# Substitutions in a helical minibinder against a pyrin domain-containing protein

The starting design was a 94-residue minibinder that laid two helices against a largely helical surface of its target, a pyrin domain-containing protein from Percomorphaceae. The target sequence used here may represent a single domain of that protein.

Target sequence: MMSEDLLNTLEDLGDEEFNKFKWFLQQTDVIQGPMTIKKSRLETTSRWDTVDLMVQTYRLSGAVEVTRRVLKRIGRNDLLCAENKRRTAAQDPD

Starting design: SRIARRLERIIAILRKFIRKYHKQIRKVEREIRRLREAWHAIRALPPSPESEAILRAIGREIRRLRRIKARIRAKKRAAFRELQRVKAKLRALQ

A model of the two together, with the target as the first chain:
Amino acid sequence: MMSEDLLNTLEDLGDEEFNKFKWFLQQTDVIQGPMTIKKSRLETTSRWDTVDLMVQTYRLSGAVEVTRRVLKRIGRNDLLCAENKRRTAAQDPD
Amino acid sequence: SRIARRLERIIAILRKFIRKYHKQIRKVEREIRRLREAWHAIRALPPSPESEAILRAIGREIRRLRRIKARIRAKKRAAFRELQRVKAKLRALQ
């Protein structure tokens, strides 16, 4: 998984879902680690800036895991799975 | 500074292009999925000259759309690379 994949995932969220995503980044029970991203760092952040901040905070592998957990909480874990499938794309029928 | 402000404007423009390309890619993917579903439905019917012609036409359209998708993905990747170069220049000024 690359940071571009995380960006694609957040771009596939609607604006309300993205705001909820940012809210969950502040919740310790979702992050399950010693660090959460504070509200002040997330205010007015774009999807792009949010990805940069997650990678800065958790490194790439940690940002992927945090994203998976938050997407599960908002009911959109399908987006991360779909992005993985695109990277390993099955053969087209015909 | 004036240079930094110009670089920030270029970053904003590149981010808009990347988002536009992403939306275009998802739109093409939805059309390909719709055509694949139609292809499978027709394939399940008894063969006829008419249904076989339709299957071939759908196959050609899917291949055309995949080429369009590939071109847009290339543009998106190029824009993403340029964005990273511009961000590096901005960091060096700060």

From the binder's first helix, R15, R19 and R26 formed salt bridges with acidic target residues, H22 hydrogen-bonded to target N8 and D12, and E29 paired with target R86. From the second helix, F80 and L83 rested against target W48, flanked by polar contacts from binder K76 and K87.

All structures and outcomes described here are computed predictions, and none has been measured in the laboratory. In each round, a variant was made from the best design so far, the incumbent, and compared with it.

## Round 1: R36I

Binder R36, in the first helix, had no consistent contact with the target and was replaced by isoleucine. Predicted affinity was essentially unchanged. I36 found no steady partner either, which probably explains why exchanging a charged side chain for a hydrophobic one mattered so little.

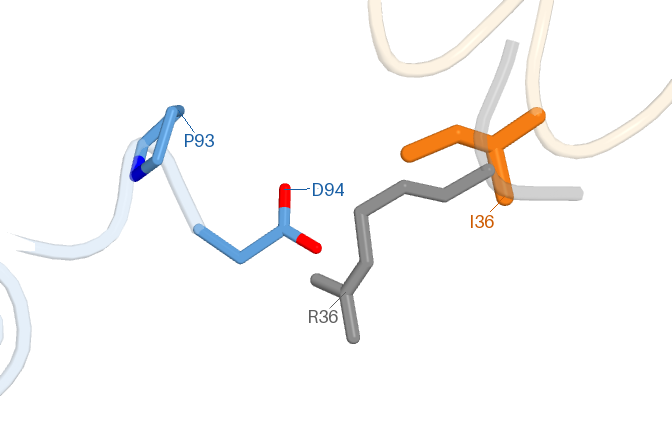
R36I near target P93 and D94, with the old side chain in gray, the new one in orange and target residues in blue. Here and below, any dashes link polar atoms that lie close in one sampled model; the discussion ignores those that don't recur across predictions.

## Round 2: E29Y

Tyrosine replaced binder E29, a first-helix glutamate that lay against target R86 and formed a salt bridge with it. The variant scored far below the incumbent. No reliable bound arrangement emerged, so the tyrosine's contacts were unknown. A likely cause was the loss of the negative charge that had complemented the target arginine.

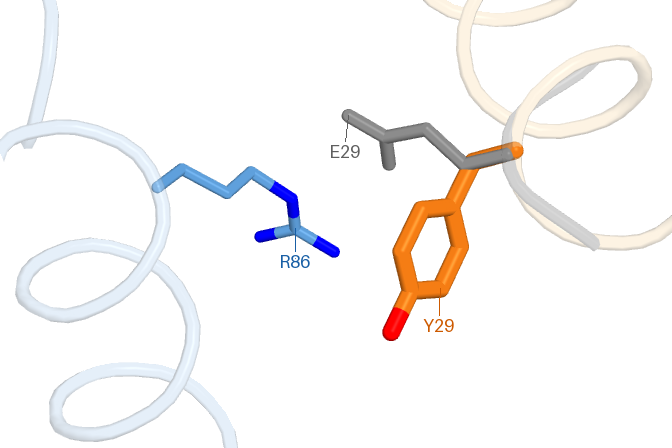
E29Y beside target R86, with the variant overlaid on the incumbent's pose.

## Round 3: E29L

The same glutamate, the partner of target R86, was next changed to leucine. The modelled interaction became much weaker, and the binder's placement was uncertain. Leucine can pack against the aliphatic part of an arginine but cannot pair with its charge. Together with the tyrosine result, this suggested that packing alone was insufficient here.

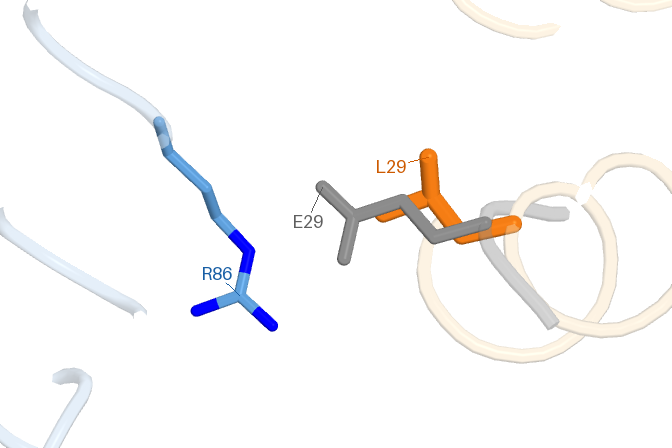
E29L and target R86, with the variant superimposed on the incumbent's pose.

## Round 4: H22R

Binder H22, in the first helix, hydrogen-bonded to target N8 and D12 and lay against N8 and E11. Substituting arginine had a strongly negative predicted effect and left no dependable pose. Although the nearby acids might seem to invite a positive charge, the long side chain may have fitted poorly where a compact ring had sat.

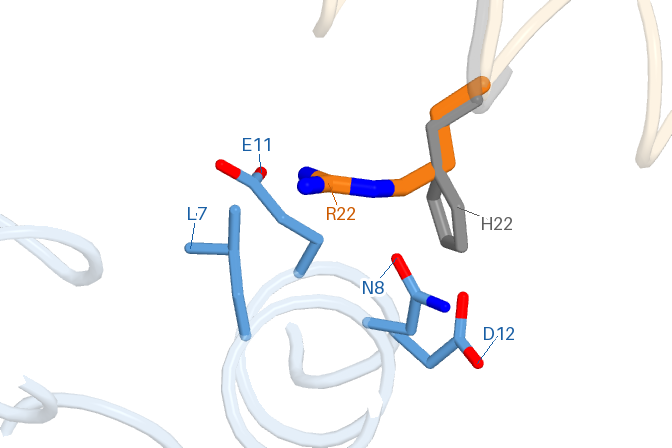
H22R among target L7, N8, E11 and D12, with the variant placed on the incumbent's pose.

## Round 5: H22F

Phenylalanine then replaced H22, giving a ring unable to make the histidine's hydrogen bonds to target N8 and D12. This variant scored about level with the incumbent and was not kept. F22 packed against target N8, E11 and D12. Elsewhere, binder R66 gained a salt bridge to target D94, while binder R19 lost its packing on E11. Ring shape appeared to matter more than hydrogen bonding at this position.

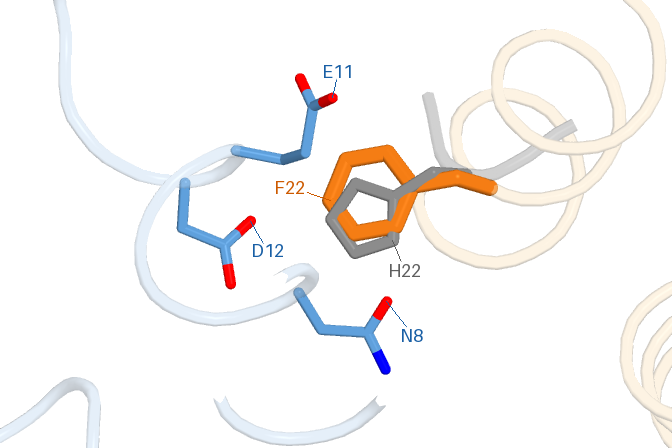
H22F with target N8, E11 and D12.

## Round 6: L83V

Binder L83, which touched target W48 from the second helix, was shortened to valine. Predicted affinity was higher, and the variant became the incumbent. V83 still contacted W48, and binder R15 gained a hydrogen bond to target S46. The smaller side chain may have let the helices settle more favorably around the tryptophan.

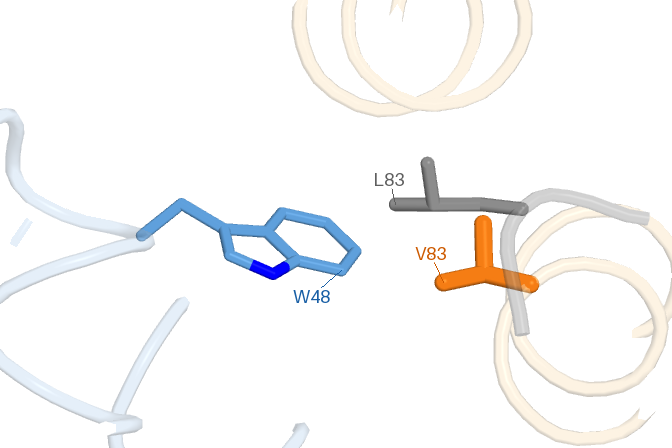
L83V against target W48.

## Round 7: R36Y

In the new incumbent, binder R36 touched D94 at the target's C-terminus. When it was changed to tyrosine, the modelled interaction weakened, so arginine stayed. Y36 lay against target P93 instead. Arginine may have suited the acidic tail better, although the neutral result with isoleucine in the earlier design argued against a strict need for charge.

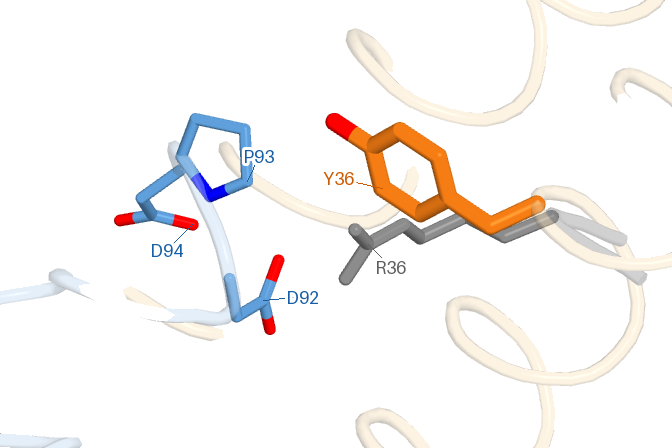
R36Y near target D92, P93 and D94.

## Round 8: R15W

Tryptophan replaced binder R15, a first-helix residue that lay along target W48, hydrogen-bonded to S46 and formed a salt bridge with D49. Predicted affinity was far lower, and the complex could not be modelled with confidence. The indole offered no charge to pair with D49, and its rigid bulk may have been hard to accommodate beside W48.

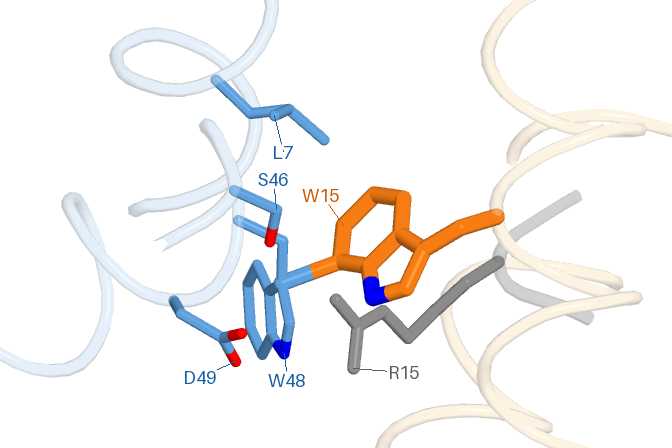
R15W with target L7, S46, W48 and D49.

## Round 9: H22F

H22F was tried again, now in the design carrying V83, where the histidine still hydrogen-bonded to target N8 and D12 and touched E11. The predicted effect was neutral, and histidine was retained. As before, F22 contacted target N8, E11 and D12 while binder R19 lost its packing on E11. This time binder K76 gained a salt bridge to target E4. The repeat supported the view that either ring could fill the site.

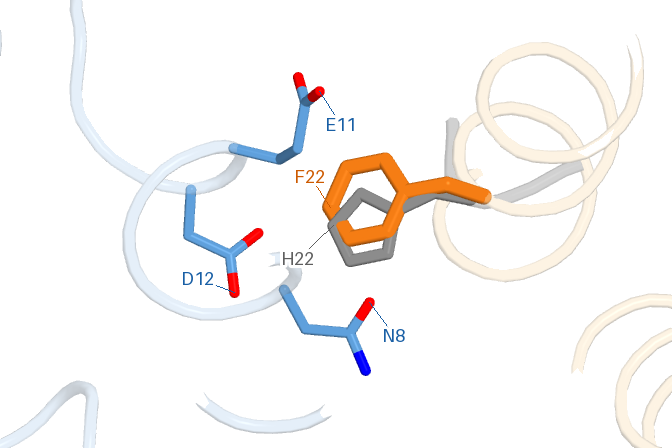
H22F beside target N8, E11 and D12.

## Round 10: R15M and R36H

Two binder arginines were changed together. R15, which engaged target S46, W48 and D49, became methionine, and R36, which touched target D94, became histidine. The pair scored far below the incumbent and gave no trustworthy pose. Loss of the charge at position 15 would agree with the R15W result, but the two substitutions could not be judged separately.

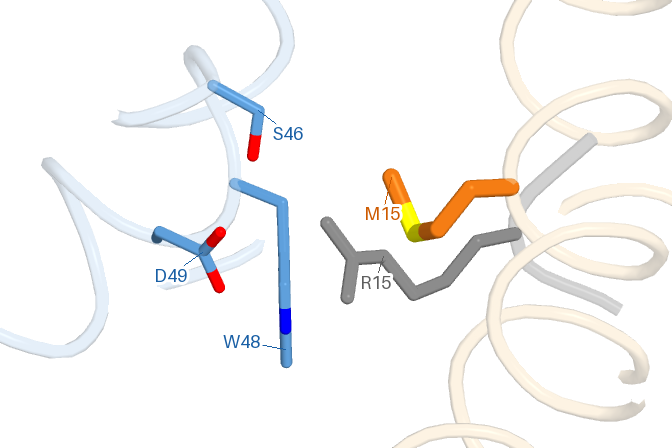
R15M with target S46, W48 and D49.

## Round 11: R19H and E29Q

Binder R19, which packed and formed a salt bridge with target E11 but also lay near the like-charged target R47, became histidine. At the same time binder E29, paired with target R86, became glutamine. The modelled interaction was much weaker, with no well-defined placement. Removing both charges probably outweighed any relief of repulsion from R47, though the share of each substitution was unknown.

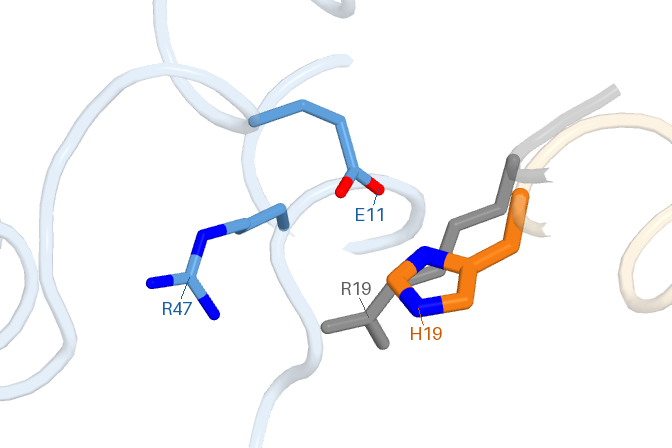
R19H near target E11 and R47.

## Round 12: K87Q

Binder K87, toward the end of the second helix, formed a salt bridge with target D52. With glutamine in its place, predicted affinity stayed about the same, and the incumbent stood. Q87 lost the bridge and only grazed target W48. An ion pair at the rim of an interface often adds little because water competes for both charges, and that may have applied here.

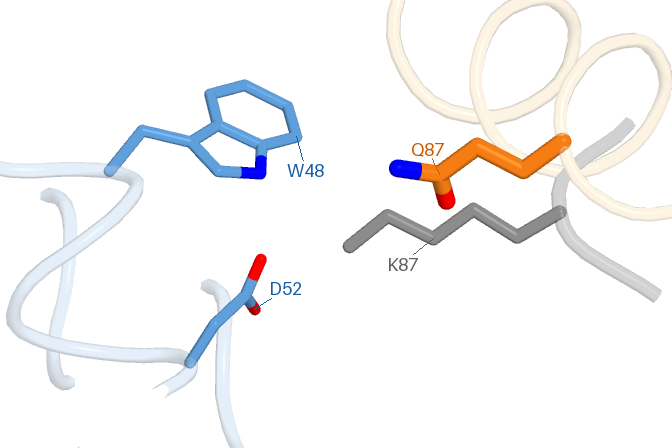
K87Q with target W48 and D52.

## Round 13: R26Q

Glutamine was next placed at binder R26, in the first helix. This arginine bridged target D12 and E83 and packed against D12 and the like-charged R86. The predicted effect was strongly negative, and the binding geometry became uncertain. The arginine's pairing with the target acids, which a shorter neutral side chain could not reproduce, seemed to outweigh any repulsion from R86.

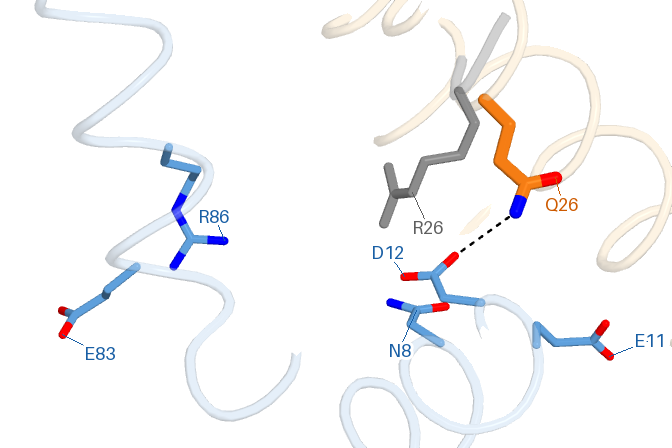
R26Q among target N8, E11, D12, E83 and R86.

## Round 14: H22K

Lysine replaced binder H22, the ring lying among target N8, E11 and D12. Predicted affinity fell sharply, and no reliable pose was obtained. Both long, positively charged residues had now fared badly where phenylalanine was tolerated, suggesting that the site favored a compact, largely uncharged ring despite its acidic surroundings.

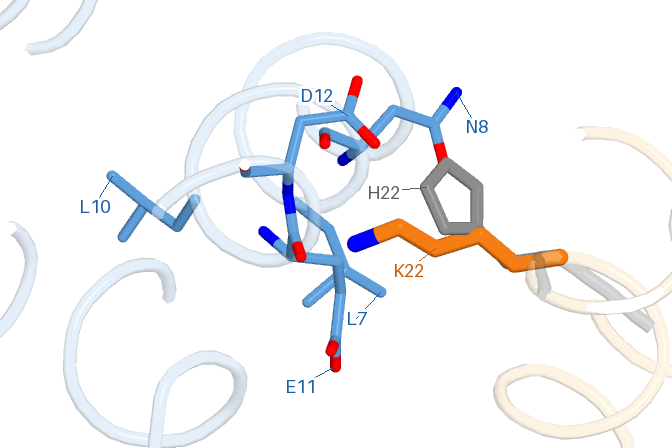
H22K with target L7, N8, L10, E11 and D12, the variant overlaid on the incumbent's pose.

## Round 15: R15K and F80Y

Binder R15, in contact with target S46, W48 and D49, became lysine, while binder F80, resting on target E4 and W48 from the second helix, became tyrosine. The variant scored above the incumbent, and both substitutions were carried forward. K15 kept the W48 packing and the D49 salt bridge but lost the hydrogen bond to S46, and Y80 touched the same residues as F80. These contacts did not explain the gain, and neither substitution could be credited alone.

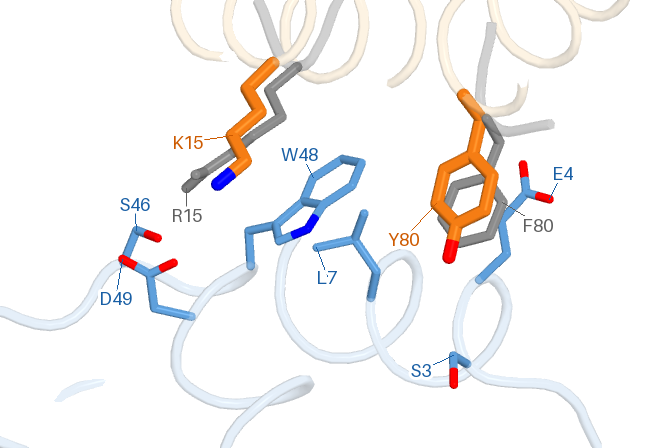
F80Y and R15K with target S3, E4, L7, S46, W48 and D49.

## Round 16: K15V

Binder K15, lying along target W48 and paired with D49, was changed to valine. The modelled interaction weakened greatly, leaving the binder without a convincing placement. Valine is short, uncharged and less favorable in a helix. Every variant lacking a positive charge here had done poorly, which pointed to a need for a long, basic side chain.

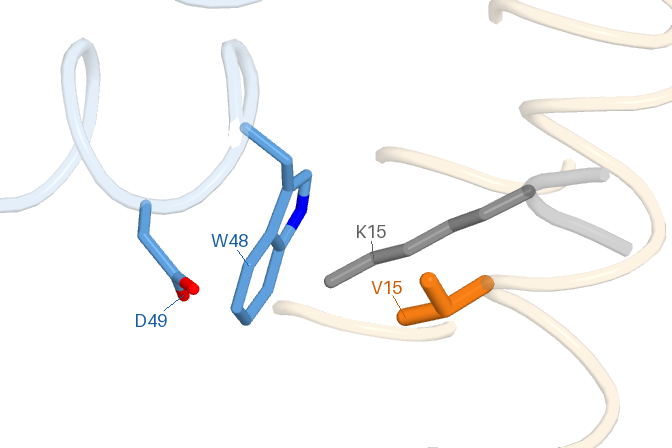
K15V beside target W48 and D49.

## Round 17: V83M

Methionine replaced binder V83, which packed against target W48. The variant scored far below the incumbent. M83 still touched W48, so the contacts alone did not account for the drop. Since valine had also outscored leucine, a short, branched side chain probably fitted this space better than a longer one.

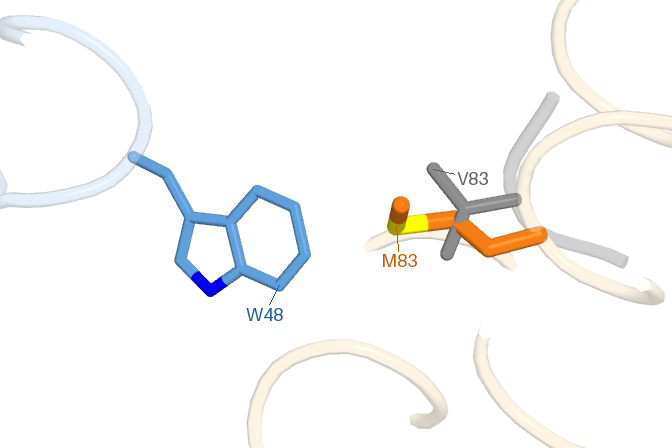
V83M against target W48.

## Round 18: I18W

Binder I18, in the first helix, touched target W48 and was enlarged to tryptophan. The modelled interaction became stronger, and the substitution was kept. W18 retained the W48 contact, extended across target L7, N8 and E11, and hydrogen-bonded to target E4. Binder Y80 also gained packing on L7 and a hydrogen bond to the E4 backbone. The broad indole probably covered surface that isoleucine could not reach, while supplying a hydrogen-bond donor.

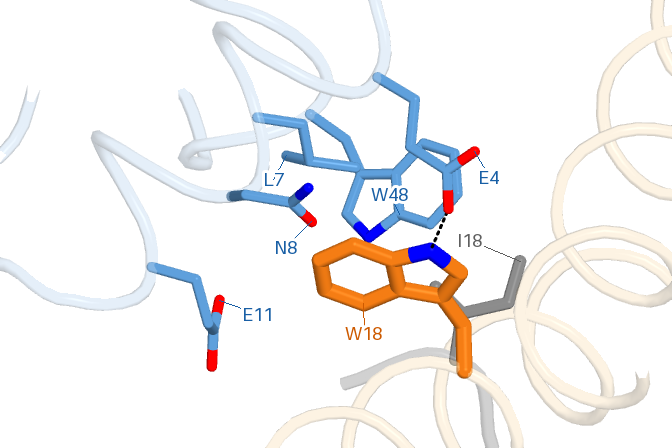
I18W among target E4, L7, N8, E11 and W48.

## The design with R15K, I18W, F80Y and L83V

The best design of the series carried these four substitutions. It scored far above the starting design, and its interface was predicted with confidence.

Final design: SRIARRLERIIAILKKFWRKYHKQIRKVEREIRRLREAWHAIRALPPSPESEAILRAIGREIRRLRRIKARIRAKKRAAYREVQRVKAKLRALQ

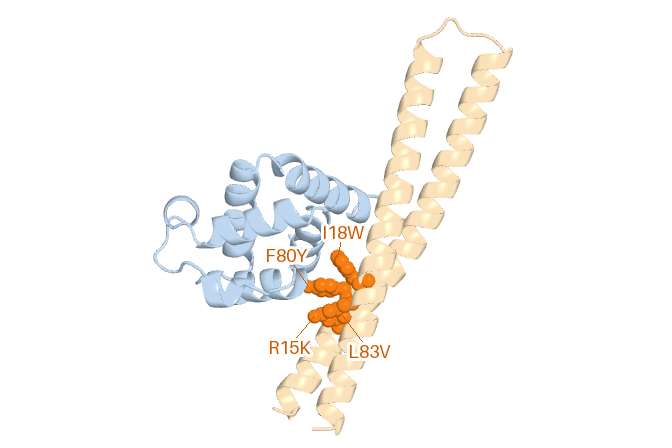
The whole final complex, with the target in pale blue, the binder in pale orange and side chains that differ from the start as orange spheres.

## What the target wants from a binder

The predictions favored close packing around target W48 and L7, with tryptophan at binder position 18, an aromatic ring at 80 and a small valine at 83 in preference to leucine or methionine. At position 15 they favored lysine or arginine over hydrophobic residues. In the final model, however, K15 kept only its W48 packing, so the salt bridge to target D49 may not have been the whole reason.

Along the first helix, the predictions favored complementary charges: binder R26 facing target D12 and E83, and binder E29 facing target R86. Binder R19 remained paired with target E11, but was never varied alone. Position 22 accepted histidine or phenylalanine. Positions 36 and 87 appeared less important, although tyrosine at 36 lowered predicted affinity.

On this evidence, the changes to avoid were removing the charge at binder position 15, 26 or 29, placing a long basic residue at 22, and lengthening the side chain at 83.